Biochemist: An aspartate on one strand of the target is held by both a lysine and a tyrosine of the binder. What are these proteins?

Structural biologist: A DUF1398 domain-containing protein from Streptococcus and a nanobody, each numbered sequentially along its chain. The structures and binding effects are a model's predictions, not measurements.

Biochemist: Here is the target: MLNIIDIQKAHETFTGPDFPKLIQAFKEMGMVANTVSLEKGLVTYTDLVGDFVQQTGYQVHTLIALQADKEQAQADLKAHQSGQTTFPTFCEDMAKSGIAYWTIDLEAMTCTYYGQNDKAVMIENIQESNVIIKEKMICH

And the starting nanobody: EVQLVESGGGLVQAGESLRLSCAASGSTFPTLILGWYRQPPGKQREGVAAIRSRGKATYAESVKGRFAISKANAKNTVYLQMNSLRPEDTAVYYCKVAGGQTLYWGQGTQVTVSS

A model of the two together, with the target as the first chain:
């Protein structure tokens, strides 16, 4: 069973260039995925048997668009990855573009962004050196 | 709305086999973990088996070596092959799908194993 305290401790311990160690620590806990939900304002951590542990995530003020705009979401993602926006602004931009949540799959090493209809809007491959993946795992 | 439908339950003799299946109705939705739980008479629901998106399976100790979980990747369908059934395997069997932020549960299918 996953434990929020252990997840937070690992996140605090493995900062910056230690992302590979963070990923390994999460896998050793038995984590297979995490989901940041803008529509629910929650972060969900999923274990090997499909049980959840949840914590409060960022609370968007923008209503999530009913239909996703893939081109705008991709542009906003690139702007964020280049350092042009803060994480709160990124979350608001995603909501405006119709992104309801995203899931990081630690076995596949992908981040998939979903609209309100549960359909994938865009998928990115995650590199362990990617600083942005850390904030996508814990939205606080 | 997504619905999970279990099938393959029934009444069997101890030592026999059954195969359960669970199919999702509706359009595709994200699936991270597919699994089976059971609720024996007068007991709490307990985990039986789970299979991850990349195919690795996990089993309750009481069913290891007797039960096998598998999935059909293109259909969001999960199977539970139950061999060497025992009276203590008698339960309502539930399909579970973890979709990242939502858990989906089936309605259940009865498995009864007589001595």
């Amino acid at each position: 069973m996953l434990n929020i305290i252990d997840i937070q401790k690992a996140h605090e311990t493995f900062t910056g260039p230690d992302f590979p160690k963070l990923i390994q620590a999460f896998k050793e806990m038995g984590m297979v995925a995490n989901t940041v939900s803008l529509e629910k304002g929650l972060v969900t951590y999923t274990d090997l048997v499909g049980d959840f542990v949840q914590q409060t995530g960022y609370q968007v003020h923008t209503l999530i668009a009913l239909q996703a705009d893939k081109e705008q979401a991709q542009a906003d993602l690139k702007a964020h990855q280049s350092g042009q926006t803060t994480f709160p602004t990124f979350c608001e931009d995603m909501a405006k573009s119709g992104i309801a949540y995203w899931t990081i799959d630690l076995e596949a090493m992908t981040c998939t962004y979903y609209g309100q209809n549960d359909k994938a809007v865009m998928i990115e491959n995650i590199q362990e050196s990617n600083v942005i993946i850390k904030e996508k795992m814990i939205c606080h | 709305e997504v619905q999970l439908v279990e099938s393959g339950g029934g009444l069997v003799q101890a030592g026999e086999s059954l195969r359960l299946s669970c199919a999702a109705s509706g359009s595709t939705f994200p699936t991270l973990i597919l699994g089976w739980y059971r609720q024996p008479p007068g007991k709490q629901r307990e985990g039986v088996a789970a299979i991850r998106s990349r195919g690795k399976a996990t089993y309750a100790e009481s069913v290891k070596g007797r039960f096998a979980i598998s999935k059909a990747n293109a259909k969001n369908t999960v199977y539970l092959q139950m061999n060497s059934l025992r009276p203590e395997d008698t339960a309502v069997y539930y399909c579970k799908v973890a979709g990242g932020q939502t858990l989906y549960w089936g309605q259940g299918t009865q498995v009864t194993v007589s001595s």

What would you expect from glycine in place of Arg54, in the binder's CDR2?

Structural biologist: Roughly unchanged binding. Arginine rests against target Glu107, which glycine hardly reaches, so that contact seems dispensable. The starting design remains the running best.

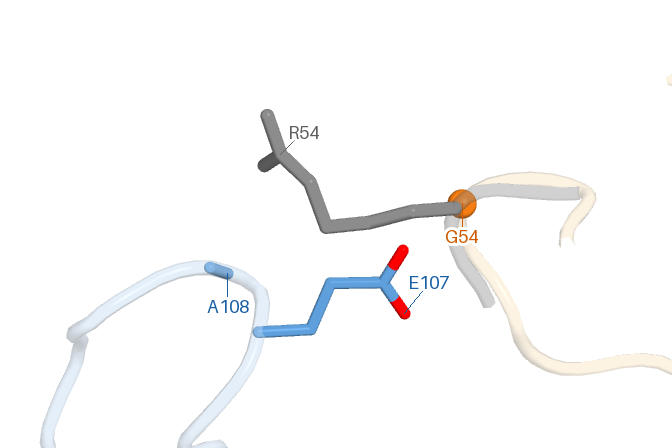
Glycine in place of Arg54 near Glu107 and Ala108, with the old side chain gray, the new orange and target residues blue. These views use one predicted model apiece and draw its polar contacts as dashes; a bond that most other predictions lack is treated as absent in the text.

Biochemist: Would leucine in place of Gln101, in CDR3, bind more weakly or more strongly?

Structural biologist: More weakly, by prediction, so it is dropped. Glutamine hydrogen-bonds to target Ser37 and Glu39, with a backbone bond to Lys40. Leucine lies against target Thr35 and Tyr101 but loses those bonds, probably explaining the cost.

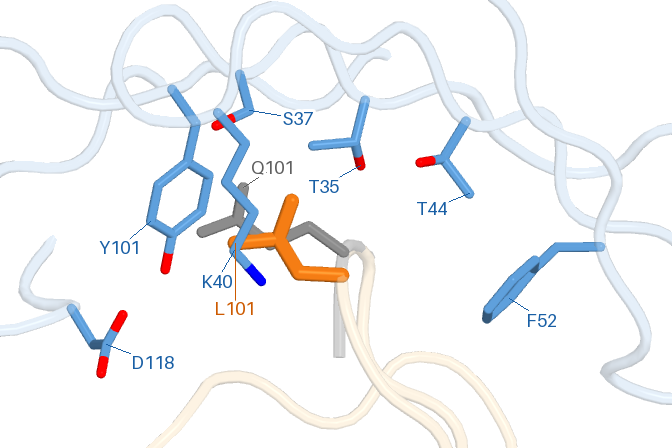
Leucine in place of Gln101, with target Thr35, Ser37, Lys40 and Tyr101.

Biochemist: Tell me how lysine in place of Pro30, in CDR1, fares with isoleucine in place of Arg52, in CDR2.

Structural biologist: Predicted binding is about equal, so neither stays. Position 30 trades packing on target Tyr114 for a salt bridge to Asp105, while 52 loses its salt bridge to target Glu107. The changes may offset each other.

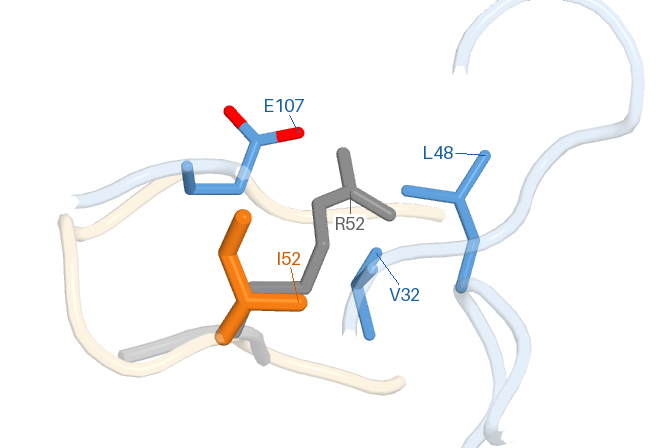
Isoleucine in place of Arg52, with target Val32, Leu48 and Glu107.

Biochemist: Is the variant with lysine in place of Leu32, in CDR1, and valine in place of Ser53, in CDR2, worse?

Structural biologist: Yes, far worse in the prediction, with no reliable pose. Leucine sits on target Ala33, Thr46 and Thr103, whereas serine only brushes the target. Burying a charge could be costly, though either substitution may be responsible.

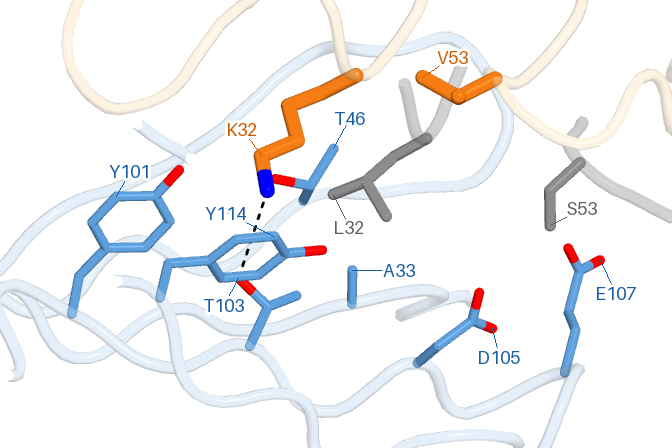
Lysine in place of Leu32 and valine in place of Ser53, with target Ala33, Thr46, Thr103 and Glu107.

Biochemist: What would you expect from threonine in place of Lys56, in CDR2?

Structural biologist: Much the same binding, so it is not kept. Lysine has no stable partner, and threonine hydrogen-bonds to target Glu107. However, binder Leu32 loses target Ala33 and Thr46, perhaps cancelling the gain.

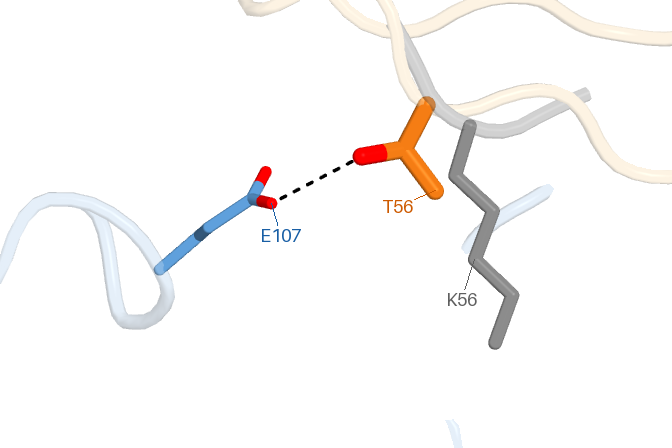
Threonine in place of Lys56, with target Glu107.

Biochemist: Would arginine in place of Thr58, in CDR2, weaken or strengthen binding?

Structural biologist: Weaken it, the model predicts. Threonine lies on target Val49, while arginine meets Leu48 instead and packing is lost elsewhere. A long, charged side chain may suit this hydrophobic loop poorly, and threonine stays.

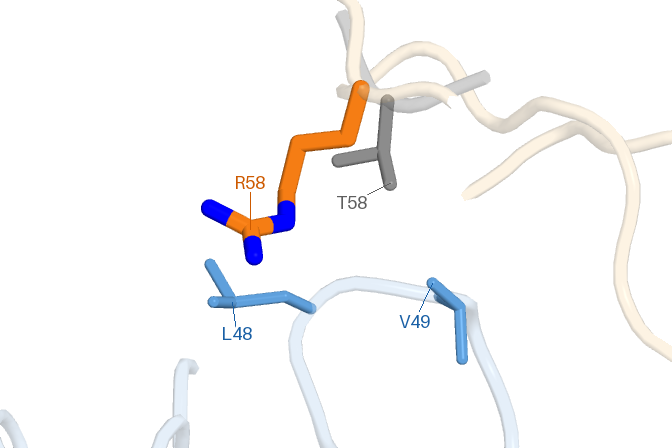
Arginine in place of Thr58, with target Leu48 and Val49.

Biochemist: Tell me whether serine in place of Thr58, with valine in place of Leu103 in CDR3, is better or worse.

Structural biologist: Neither, as modelled, and both are set aside. Serine lets go of target Val49, while valine still reaches target Phe52. Smaller side chains seem tolerated here.

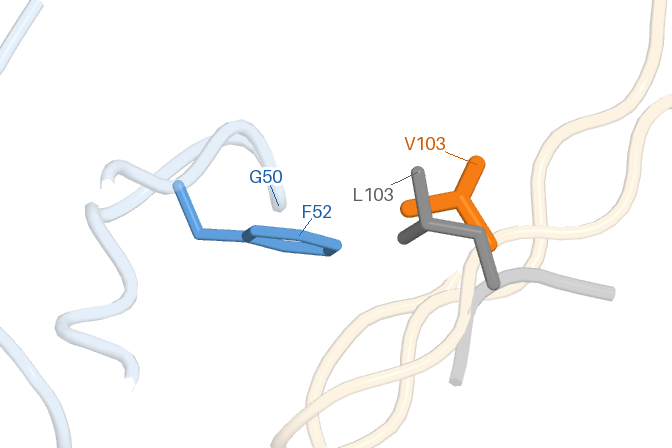
Valine in place of Leu103, with target Gly50 and Phe52.

Biochemist: Is tyrosine in place of Pro30, with asparagine in place of Leu103, worse?

Structural biologist: Yes, predicted binding is far worse, and the pose is uncertain. The original residues lie against target Tyr114 and Phe52, respectively. Tyrosine might crowd the first, or polar asparagine might suit the second poorly.

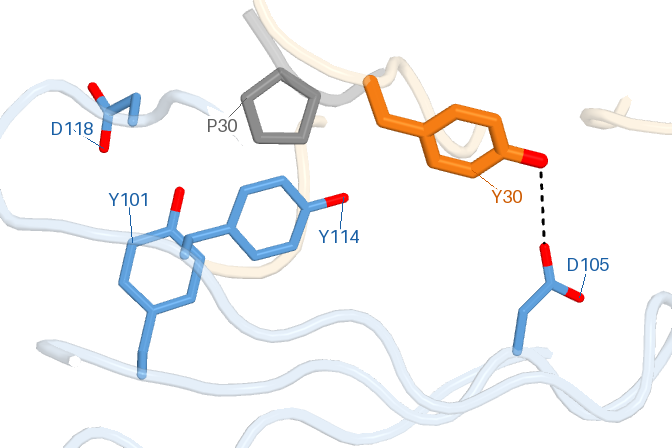
Tyrosine in place of Pro30, with target Tyr101, Asp105, Tyr114 and Asp118.

Biochemist: What would you expect from phenylalanine in place of Leu32 and lysine in place of Arg52?

Structural biologist: Much weaker binding, with no trustworthy pose. Lysine retains the charge that pairs with target Glu107, so I suspect the ring fits badly against target Ala33 and Thr46, though this variant cannot separate the two.

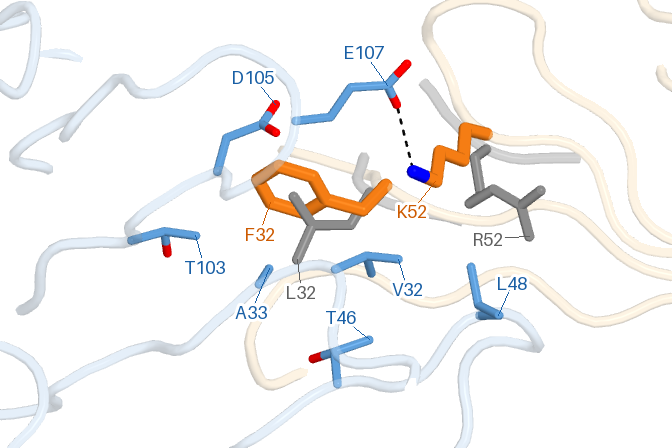
Phenylalanine in place of Leu32 and lysine in place of Arg52, with target Ala33, Thr46 and Glu107.

Biochemist: Would proline in place of Gly100, in CDR3, with leucine in place of Gln101, be weaker or stronger?

Structural biologist: Roughly equal by prediction, so the pair is not adopted. Proline keeps glycine's backbone bond to target Thr35 and adds packing on Thr35 and Tyr101. Since leucine alone does worse, proline apparently makes up for glutamine's lost hydrogen bonds.

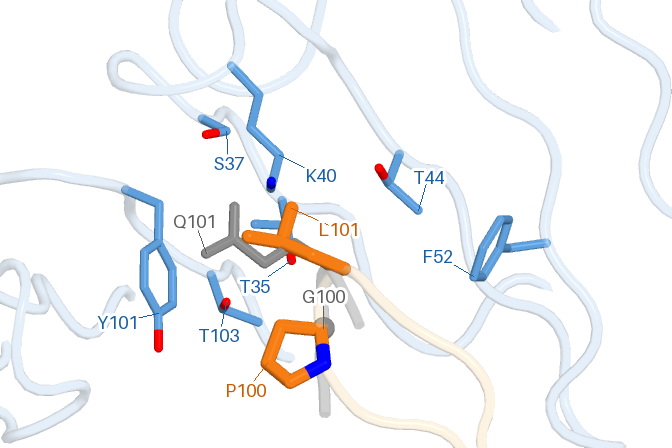
Proline in place of Gly100 and leucine in place of Gln101, with target Thr35, Ser37 and Tyr101.

Biochemist: Tell me about phenylalanine in place of Ile33, in CDR1, with glutamine in place of Ala98, in CDR3.

Structural biologist: Predicted binding is worse, so both are dropped. Phenylalanine leaves target Val49 and Gly50, keeping Val32 and reaching Thr46. Glutamine gives up alanine's packing on target Gly50 and Phe52. The pose shifts, perhaps to accommodate the bulk.

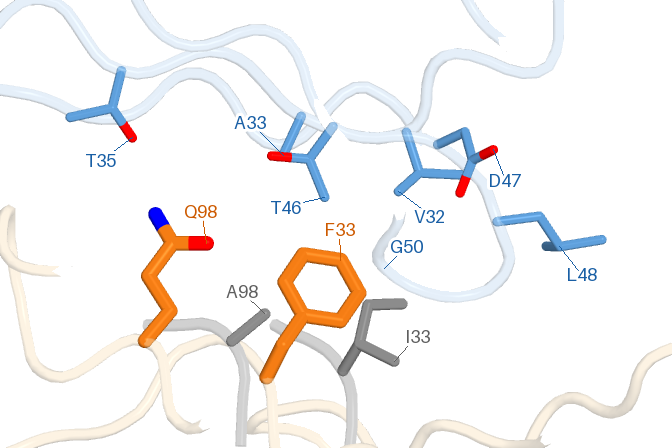
Phenylalanine in place of Ile33 and glutamine in place of Ala98, with target Val32, Thr35, Thr46 and Gly50.

Biochemist: Is threonine in place of Arg52, with proline in place of Lys96 in CDR3, worse?

Structural biologist: Yes, the prediction is far worse and yields no dependable pose. Both substitutions remove salt bridges, to target Glu107 and Asp51 respectively. Lysine also bonds to the backbone of target Gly50, and proline could distort the binder. With isoleucine tolerated at 52, I suspect position 96.

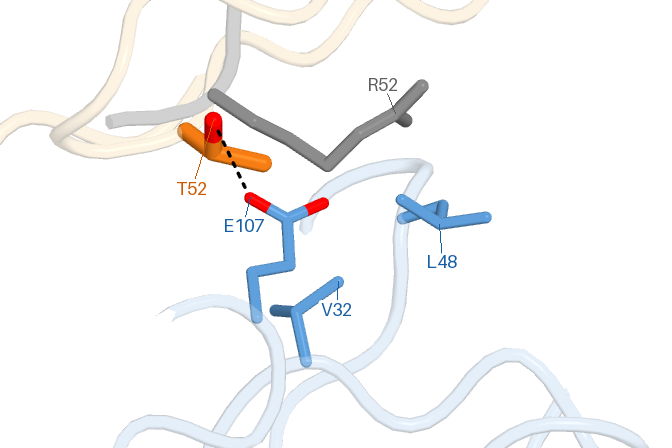
Threonine in place of Arg52, with target Val32, Leu48 and Glu107.

Biochemist: What would you expect from tryptophan in place of Pro30 and tyrosine in place of Leu32?

Structural biologist: Far weaker binding, without a credible pose. Large rings replace the compact groups on target Tyr114 and on Ala33, Thr46 and Thr103. Crowding is plausible at either position.

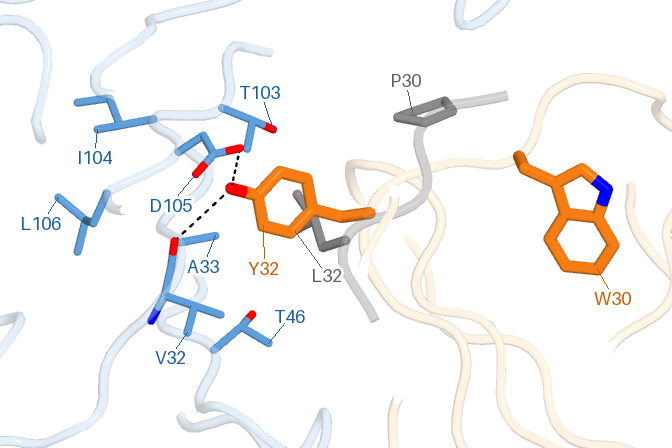
Tryptophan in place of Pro30 and tyrosine in place of Leu32, with target Ala33, Thr46 and Thr103.

Biochemist: Would lysine in place of Ser53, with proline in place of Gly100, bind more weakly or more strongly?

Structural biologist: More strongly, by prediction, making this the running best. Lysine finds no steady partner. Proline again adds packing on target Thr35 and Tyr101, now with binder Gln101 intact. It is the likelier contributor, though lysine is never tried alone.

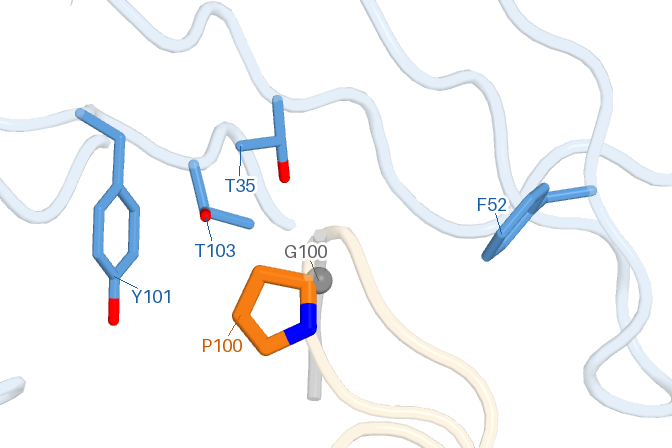
Proline in place of Gly100, with target Thr35, Phe52, Tyr101 and Thr103.

Biochemist: Tell me whether valine in place of Ile33 leaves binding better or worse.

Structural biologist: Better, as computed, and it carries forward. Valine touches the same target residues, Leu48, Val49 and Gly50, while binder Arg52 regains Leu48. A shorter side chain may fit more comfortably, but the contacts explain little.

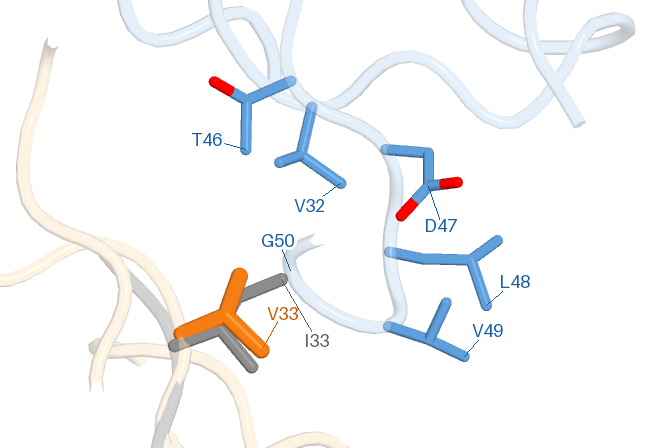
Valine in place of Ile33, with target Leu48, Val49 and Gly50.

Biochemist: Is aspartate in place of Pro100, with glutamine in place of Thr102 in CDR3, worse?

Structural biologist: Yes, predicted binding is worse, so neither stays. Aspartate keeps proline's contacts and adds a hydrogen bond to target Thr103, while position 102 still only grazes the target. The contacts don't explain this, though lost rigidity or a partly buried charge might.

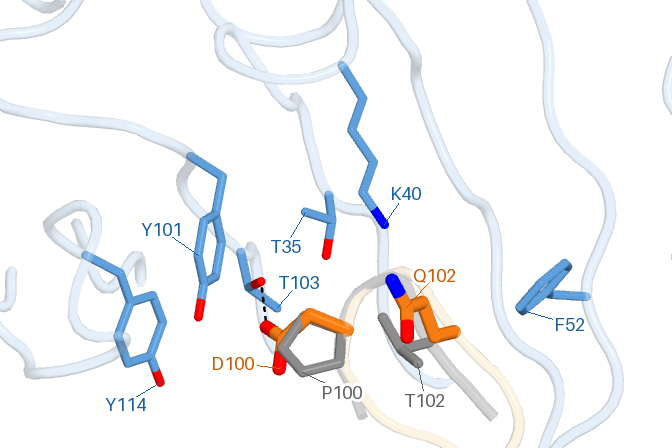
Aspartate in place of Pro100 and glutamine in place of Thr102, with target Thr35, Lys40, Phe52 and Thr103.

Biochemist: What would you expect from threonine in place of Arg52 and glycine in place of Thr102?

Structural biologist: Stronger binding, giving a new running best. In this background arginine packs against target Val32 and Leu48 without its salt bridge. Threonine keeps Leu48 and hydrogen-bonds to target Glu107, while glycine hardly meets the target. Either substitution could contribute.

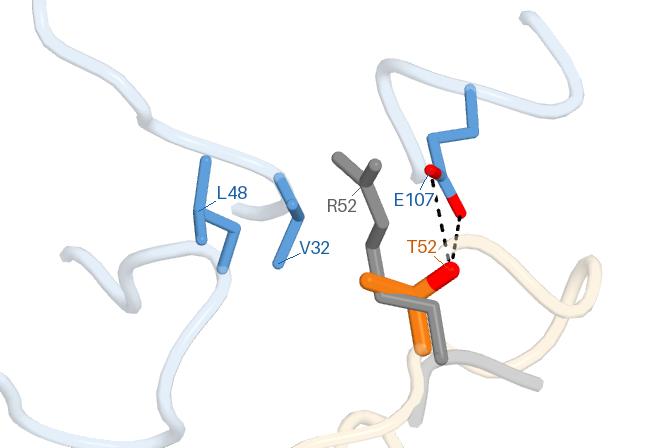
Threonine in place of Arg52, with target Val32, Leu48 and Glu107.

Biochemist: Which design is best overall?

Structural biologist: That one, carrying Val33, Thr52, Lys53, Pro100 and Gly102. It is predicted to bind far better than the start, with a confidently modelled interface.

Its sequence is: EVQLVESGGGLVQAGESLRLSCAASGSTFPTLVLGWYRQPPGKQREGVAAITKRGKATYAESVKGRFAISKANAKNTVYLQMNSLRPEDTAVYYCKVAGPQGLYWGQGTQVTVSS

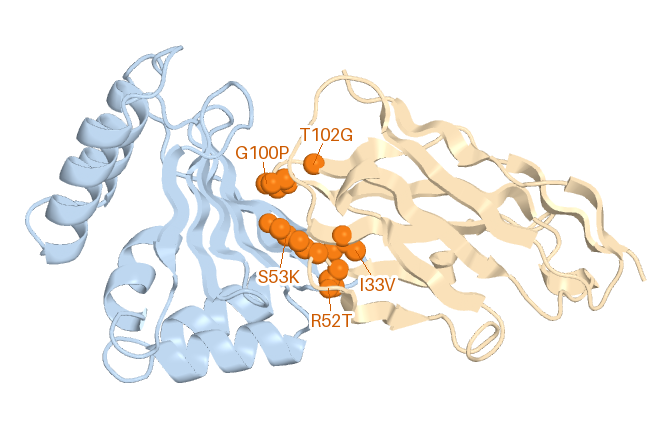
The final complex, with the target pale blue, the binder pale orange and side chains that differ from the start as orange spheres.

Biochemist: What does this target want from a binder?

Structural biologist: The predictions favor compact packing around well-placed polar groups. Binder Lys96 and Tyr37 hold target Asp51, and binder Gln101 bonds to target Ser37, Glu39 and Lys40. Proline at 100 suits target Thr35 and Tyr101, valine at 33 suits the target's Leu48 to Gly50, and threonine at 52 can engage target Glu107. Keep Leu32, Ala98 and a modest hydrophobic residue at 103 on the binder.

The predictions disfavor arginine at 58 and leucine alone at 101. On the less certain evidence of paired substitutions, avoid aromatic rings at 30, 32 and 33, lysine at 32, proline at 96, aspartate at 100 and asparagine at 103.